The target is a reverse transcriptase from aphids (Aphidinae), possibly just one domain of it.

Target sequence: MKRAPDAACLYCQHPEDTAEHTIFDCAYWDPLRLPVKMFVGNRNITTGDVQDLLCGPSDVPFSENDRIRAASKRATQSFYDMVDNILSCKEHDERIAETERKANAVAAAPTD

Starting nanobody, numbered sequentially along the chain: QVQLQESGGGLVQPGGSLRLSCAASGSISDIYIEGWYRQAPGKQRELVAAIYDNGEIFYADSVKGRFTISRDNAKNTVYLQMNSLKPEDTAVYYCTAASRRRYRVYWGQGTQVTVSS

Predicted structure:
Amino acid sequence: MKRAPDAACLYCQHPEDTAEHTIFDCAYWDPLRLPVKMFVGNRNITTGDVQDLLCGPSDVPFSENDRIRAASKRATQSFYDMVDNILSCKEHDERIAETERKANAVAAAPTD
Amino acid sequence: QVQLQESGGGLVQPGGSLRLSCAASGSISDIYIEGWYRQAPGKQRELVAAIYDNGEIFYADSVKGRFTISRDNAKNTVYLQMNSLKPEDTAVYYCTAASRRRYRVYWGQGTQVTVSS
Repeated sequence: MKRAPDAACLYCQHPEDTAEHTIFDCAYWDPLRLPVKMFVGNRNITTGDVQDLLCGPSDVPFSENDRIRAASKRATQSFYDMVDNILSCKEHDERIAETERKANAVAAAPTD
Repeated sequence: QVQLQESGGGLVQPGGSLRLSCAASGSISDIYIEGWYRQAPGKQRELVAAIYDNGEIFYADSVKGRFTISRDNAKNTVYLQMNSLKPEDTAVYYCTAASRRRYRVYWGQGTQVTVSS
């Protein structure tokens, strides 16, 4: 868990670059959310959708409808994939940026 | 590094047509989503159309029946054919692509579309 307030989002200028902002709100990442949006009616996904996306819709108690259960499983997997894709991409970008900072610091350092 | 470049924007009268192109520099062999977003002044960026690697296509309700997304794999280019244009279609249009294996999102710089009498 985070211990301090995050800096502003480097991708969309939102003042706090929280995990919630990254996963649900930042417009830069929206293409990675598109597969999940199909399951919530092609609208932005909110934290209020998480229970339905992780556990299936509340109306899935009907055991006689396997198509609804299969669609619910696809939605859940799609949501896990979305979160993983967004966070992995952001982490990868941060590693590249750190590598460049280290390379620049080495190039600027005095040599003996 | 892959870059996306939009073209085909401009000024057009209501009822007119434009075809936007989005050319990718370099090879993007692991792309699973390509699409077009638009942003009007003072509004949030919104999805217009997307094409998935399995061939499924999405259109926003506001453009369905008027816009067509397509891909020319030989030219590594995605198109948005916009017919029956309305003043409310006025916006900056951005192409985007998302990579599966590299977890990368690519955005173009945007092209202006203006529909005015």

All structures here are computed, and every effect reported comes from a prediction rather than a measurement.

The first trial, Y52→F in the nanobody's CDR2, has no predicted effect on binding. The tyrosine rests against the target's P35, and phenylalanine keeps that contact while also reaching L34 and M38. These helical residues are nonpolar, so a ring without a hydroxyl is a reasonable partner for them. The wider contact brings no advantage, though, and Y52 stays.

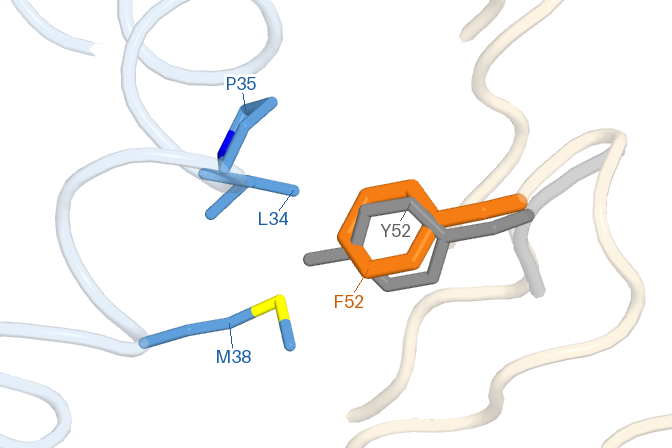
Y52→F beside the target's L34, P35 and M38, with the old side chain in gray, the new one in orange and target residues in blue. Throughout, dashed lines are the polar contacts of just the one model drawn; some don't hold up in repeat predictions, and the text doesn't count them.

Introduced into the starting design, R100→S + Y103→M produces no net change in predicted binding. Both swaps are in CDR3. R100 has no lasting contact with the target, and the serine only grazes the target's N85. At 103, the tyrosine lies against the target's N85 and C89, while methionine shifts to S88 and C89. The nanobody's Y32 also picks up the target's P35. The pair seems to trade one set of contacts for an equivalent one, and it is not kept.

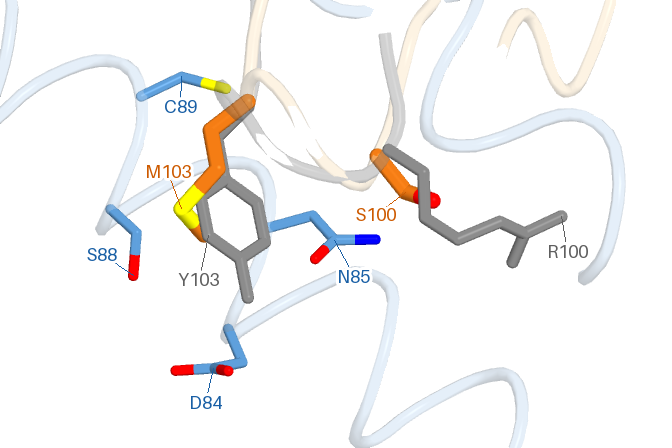
R100→S + Y103→M, shown with the target's D84, N85, S88 and C89.

In terms of predicted binding, Y103→M + V105→P is an improvement over the starting design. The methionine now touches only the target's N85, giving up C89. At 105, also in CDR3, proline does just what valine did: it nestles against the target's Y28, W29, P31 and L32 and makes a backbone hydrogen bond to Y28. Next door, the nanobody's R104 gains a hydrogen bond to Y28.

Proline's ring restricts the backbone, so it may hold the loop in a shape that suits this aromatic and aliphatic patch. That is an inference, and since the swaps arrive together, neither can take the credit alone. Both are carried forward in the best design so far.

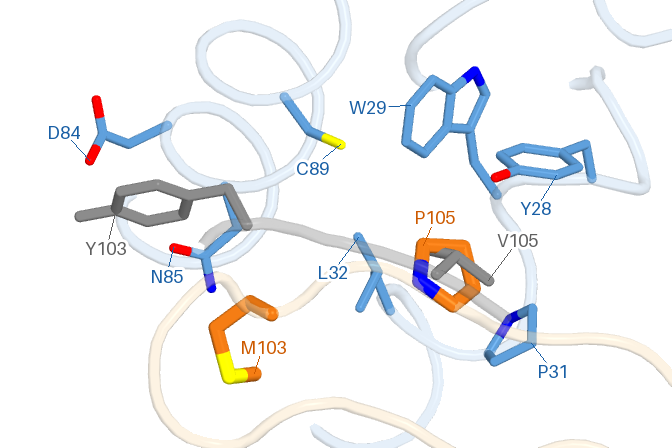
Y103→M + V105→P, shown with the target's Y28, W29, P31, L32, D84, N85 and C89.

Next comes T96→V at the base of CDR3, with no predicted effect. Threonine and valine have nearly the same shape, differing in a hydroxyl versus a methyl, and both sit against the target's P31. The contact appears indifferent to that small change in polarity, so T96 remains.

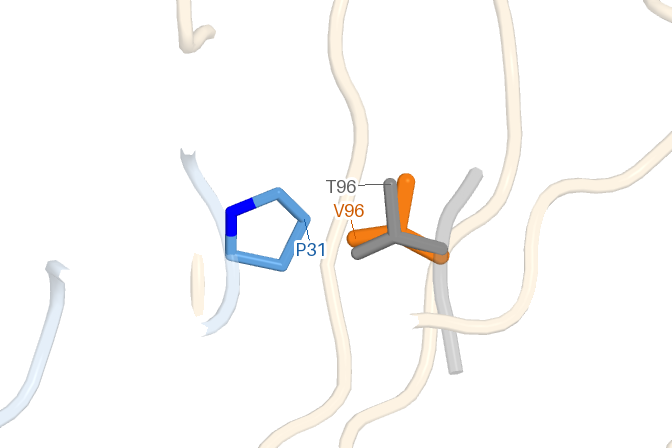
T96→V next to the target's P31.

Placed in the best design so far, F58→L leaves predicted binding about where it was. This CDR2 phenylalanine leans on N42, in a loop of the target, and leucine touches both N42 and K37. Elsewhere, the nanobody's E56 comes to rest on the target's M38, while its framework residue Y37 loses a hydrogen bond to the target's D30. The gains and the loss may cancel, and the swap is dropped.

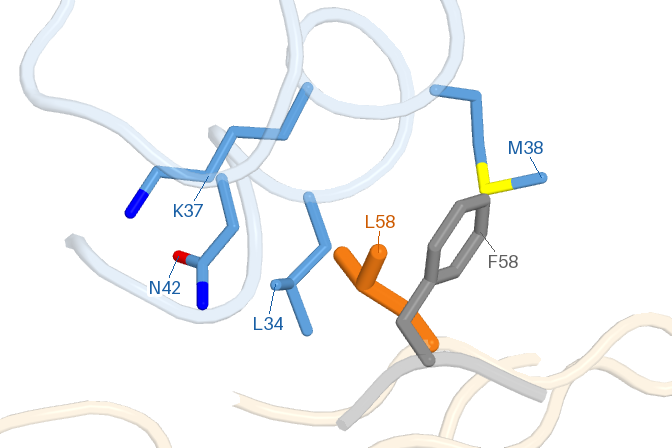
F58→L among the target's L34, K37, M38 and N42.

For predicted binding, the nanobody's E34→D is neither a gain nor a loss. The swap shortens a CDR1 side chain by one carbon and keeps its negative charge. Neither version makes steady contact with the target, which fits the lack of effect, and the glutamate stays.

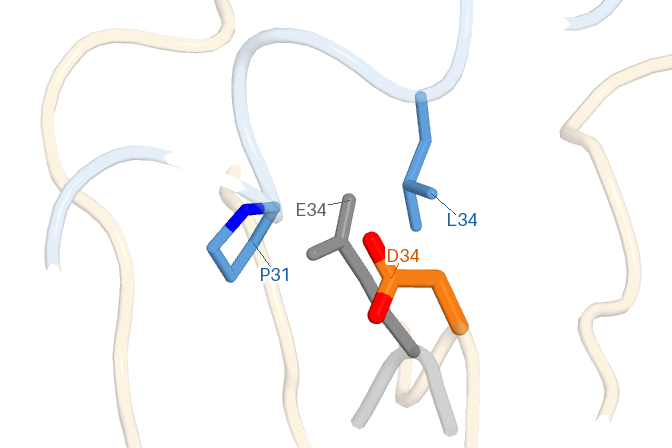
The nanobody's E34→D, shown with the target's P31 and L34.

The next trial, P105→Y, is predicted to be strongly unfavorable. Proline fits closely against the target's Y28, W29, P31 and L32, with its backbone hydrogen-bonded to Y28. With tyrosine in its place, the nanobody can no longer be positioned on the target with confidence, so there are no new contacts to interpret. Valine and proline are both compact, and the likely problem is that a large ring has no room here. P105 is retained.

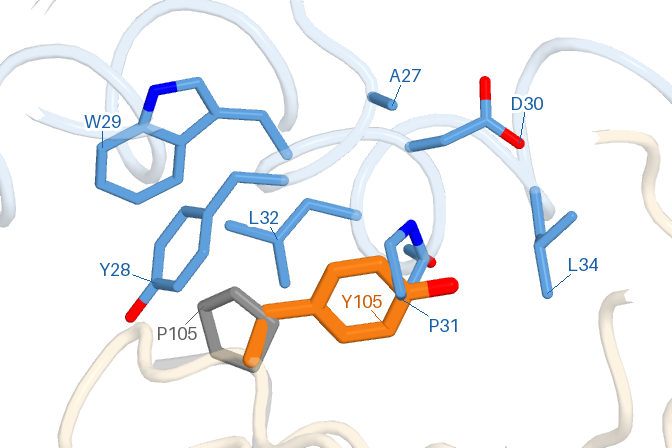
P105→Y laid onto the earlier design's pose, with the target's A27, Y28, W29, D30, P31, L32 and L34.

Introduced into the best design so far, Y52→M + P105→W produces a large loss in predicted binding. Before the swaps, the nanobody's Y52 hydrogen-bonds to the backbone of the target's L34 and lies against L34 and M38, while P105 occupies its patch around Y28. Afterward, no reliable binding pose emerges. Tryptophan is even bulkier than tyrosine, so crowding at 105 is the natural suspect, although this trial cannot separate it from the change at 52. Both swaps are discarded.

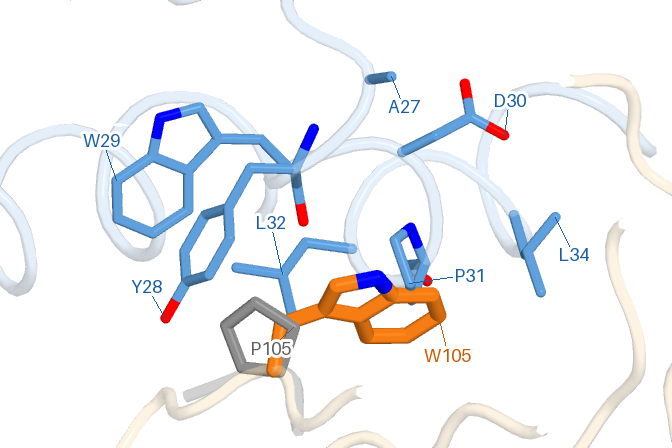
P105→W laid onto the earlier design's pose, with the target's A27, Y28, W29, D30, P31, L32 and L34.

In terms of predicted binding, A98→V is a step up from the best design so far. The CDR3 alanine makes no steady contact with the target, whereas valine's two extra methyl groups reach P31 and L32. These are nonpolar residues that the nanobody's P105 already touches, so the valine probably fills a gap at the edge of an existing hydrophobic contact. This swap is made alone, so the gain belongs to it, and V98 is carried forward.

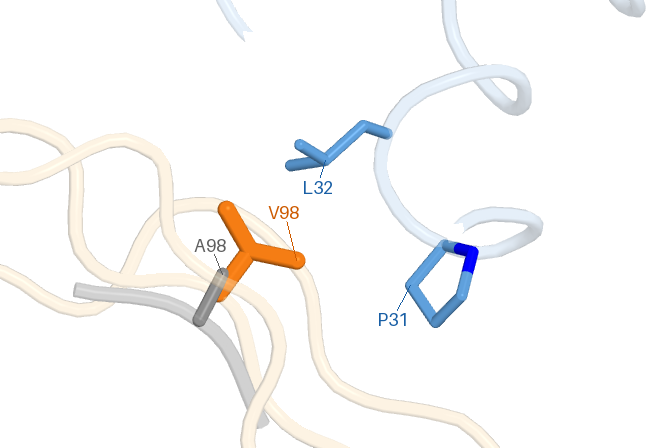
A98→V beside the target's P31 and L32.

The pair T96→Y + M103→A comes out as unfavorable in the prediction. Tyrosine at 96 keeps the threonine's contact with the target's P31 and extends to L34, and alanine at 103 still touches N85, as methionine did. However, the nanobody's Y52 loses its hydrogen bond to the backbone of the target's L34. A big ring where threonine and valine both fit may nudge the interface out of place, though the smaller side chain at 103 could also contribute. Neither swap is kept.

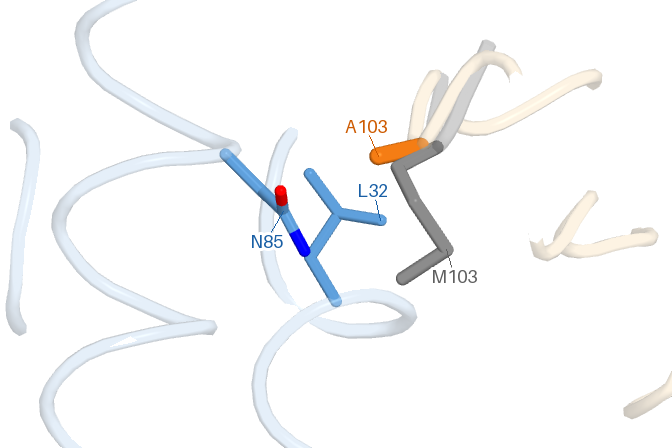
M103→A, shown with the target's L32 and N85.

Added to the best design so far, F58→Q produces a gain in predicted binding. In this design the phenylalanine rests on the target's M38. Glutamine keeps that contact, lies against N42 as well, and forms hydrogen bonds to N42 and to the backbone of L34. The nanobody's I33 loses touch with the target's L34, but the balance is still positive.

Glutamine's amide can both donate and accept hydrogen bonds, which neither phenylalanine nor leucine can offer. That plausibly suits a spot where a polar loop residue and an available stretch of backbone flank a methionine. Q58 joins the design.

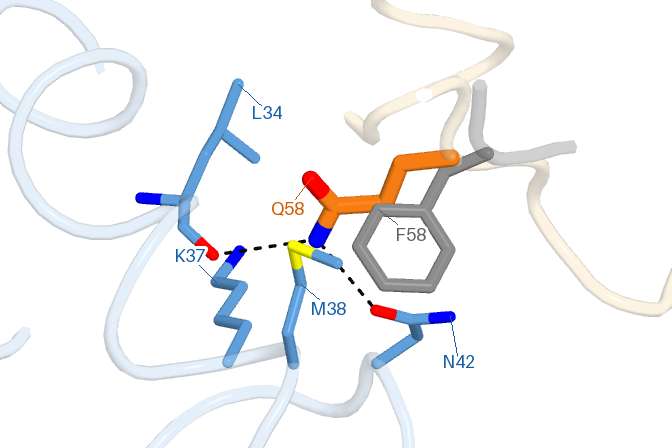
F58→Q among the target's L34, K37, M38 and N42.

As far as predicted binding goes, E34→D + R102→Y is level with the best design so far. The nanobody's position 34 again stays clear of the target. In CDR3, R102 hydrogen-bonds to the target's H92, and the tyrosine gives up that bond for a glancing contact with C89. The bond seems to be worth little, perhaps because water competes for it, and the pair is set aside.

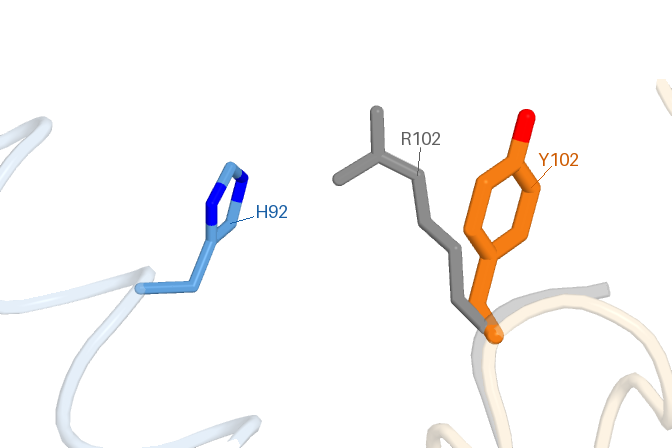
R102→Y, shown with the target's H92.

Y52→D is predicted to be unfavorable against this target. The tyrosine lies on the target's M38, but the short aspartate makes no steady contact at all, and the nanobody's Q58 also loses its hydrogen bond to N42. A charged carboxylate is a poor match for the nonpolar surface of L34, P35 and M38, so the lost packing and the mismatch in polarity probably both matter. Y52 stays.

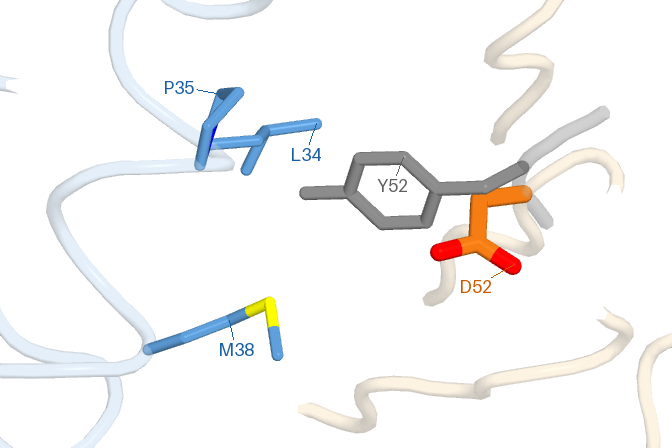
Y52→D beside the target's L34, P35 and M38.

Introduced into the best design so far, Y52→I + Y59→K makes no net difference to predicted binding. Isoleucine touches the target's L34 in place of M38. Further along CDR2, Y59 only brushes the target's N42, and lysine has no steady contact. The nanobody's V98 also loses the target's P31, and P105 loses its backbone hydrogen bond to Y28. The contacts do not explain why these losses cost so little, but the result fits a tolerance for nonpolar side chains at 52. The pair is not adopted.

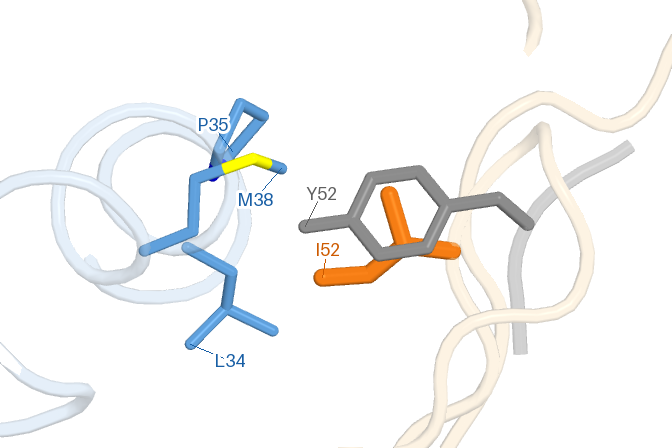
Y52→I beside the target's L34, P35 and M38.

In terms of predicted binding, Y52→M + M103→A is neither better nor worse than the best design so far. Methionine at 52 keeps the contact with the target's M38 and adds P35, while alanine at 103 still touches N85. The nanobody's E56 gains a contact with M38, and Q58 loses its hydrogen bond to N42, so that bond is apparently not essential by itself.

Neither swap is kept, but their tolerance here sheds light on earlier pairs. It points toward P105→W and T96→Y as the likelier causes of those losses, although the rest of the design has changed since then.

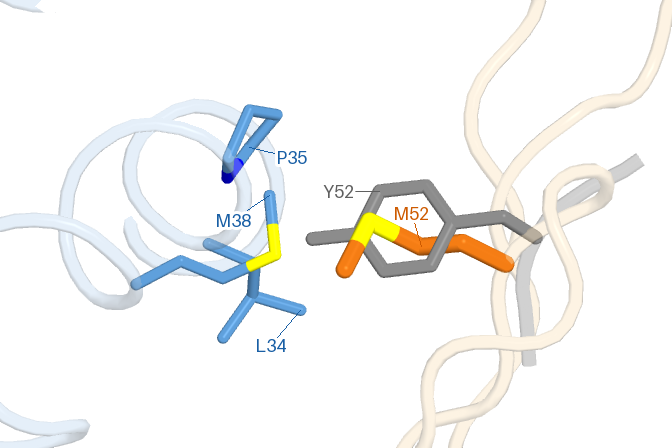
Y52→M beside the target's L34, P35 and M38.

Y59→K + M103→L shows no predicted effect. Lysine at 59 skims the target's N42 as the tyrosine did, and leucine takes over methionine's contact with N85. Nearby in CDR2, E56 settles against the target's M38 and Q58 against L34, without a clear benefit. Both swapped positions seem undemanding, and the design stays as it is.

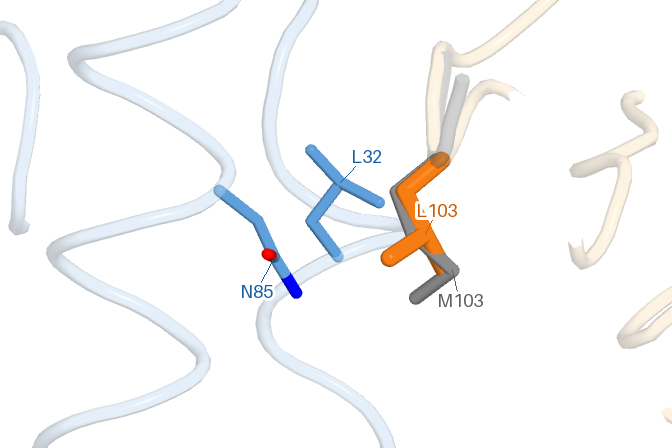
M103→L, shown with the target's L32 and N85.

Introduced alone into the best design so far, R102→Y produces no net change in predicted binding. Once more the hydrogen bond to the target's H92 gives way to a faint contact with C89. With no second swap to mask a loss, this supports the view that the bond contributes little. The arginine is retained.

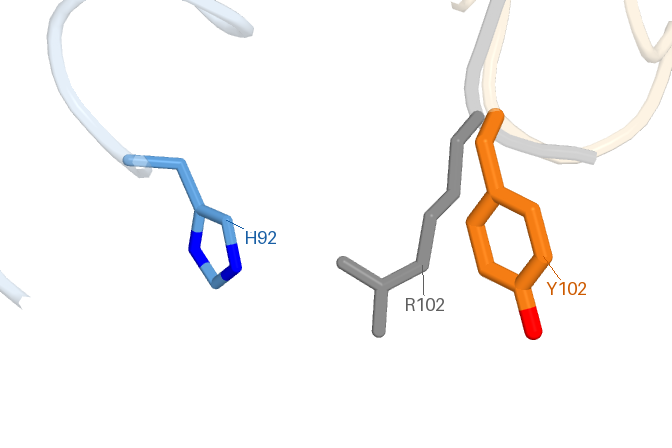
R102→Y, shown with the target's H92.

The best design overall carries F58→Q + A98→V + Y103→M + V105→P. It is predicted to bind far better than the starting nanobody, though its modelled interface is only moderately confident.

Final sequence: QVQLQESGGGLVQPGGSLRLSCAASGSISDIYIEGWYRQAPGKQRELVAAIYDNGEIQYADSVKGRFTISRDNAKNTVYLQMNSLKPEDTAVYYCTAVSRRRMRPYWGQGTQVTVSS

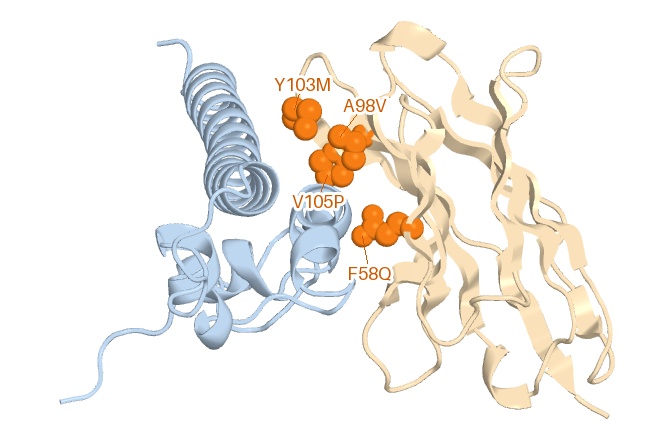
The final complex, with the target in pale blue, the nanobody in pale orange and the side chains that differ from the start as orange spheres.

The predictions favor a close, compact fit against the target's helical patch of Y28, W29, P31 and L32. On the nanobody, that means proline at 105, valine at 98 to reach P31 and L32, and a small side chain such as threonine or valine at 96. Around them, framework residues W107 and Y37 lie against the target's P31 and hydrogen-bond to its Y28 backbone and D30, respectively. The nanobody's R104 hydrogen-bonds to Y28 and forms a salt bridge with the target's D93. These three nanobody residues are never swapped, so their importance is inferred from contacts alone.

Along the target's L34, P35 and M38, the predictions favor an aromatic or aliphatic side chain at nanobody position 52, and glutamine at 58 to hydrogen-bond with the L34 backbone and N42. Nanobody positions 34, 59, 100, 102 and 103 appear tolerant of the swaps tried, mostly in pairs. What the predictions warn against is a large aromatic ring at 105, probably one at 96 as well, and a short, charged side chain like aspartate at 52.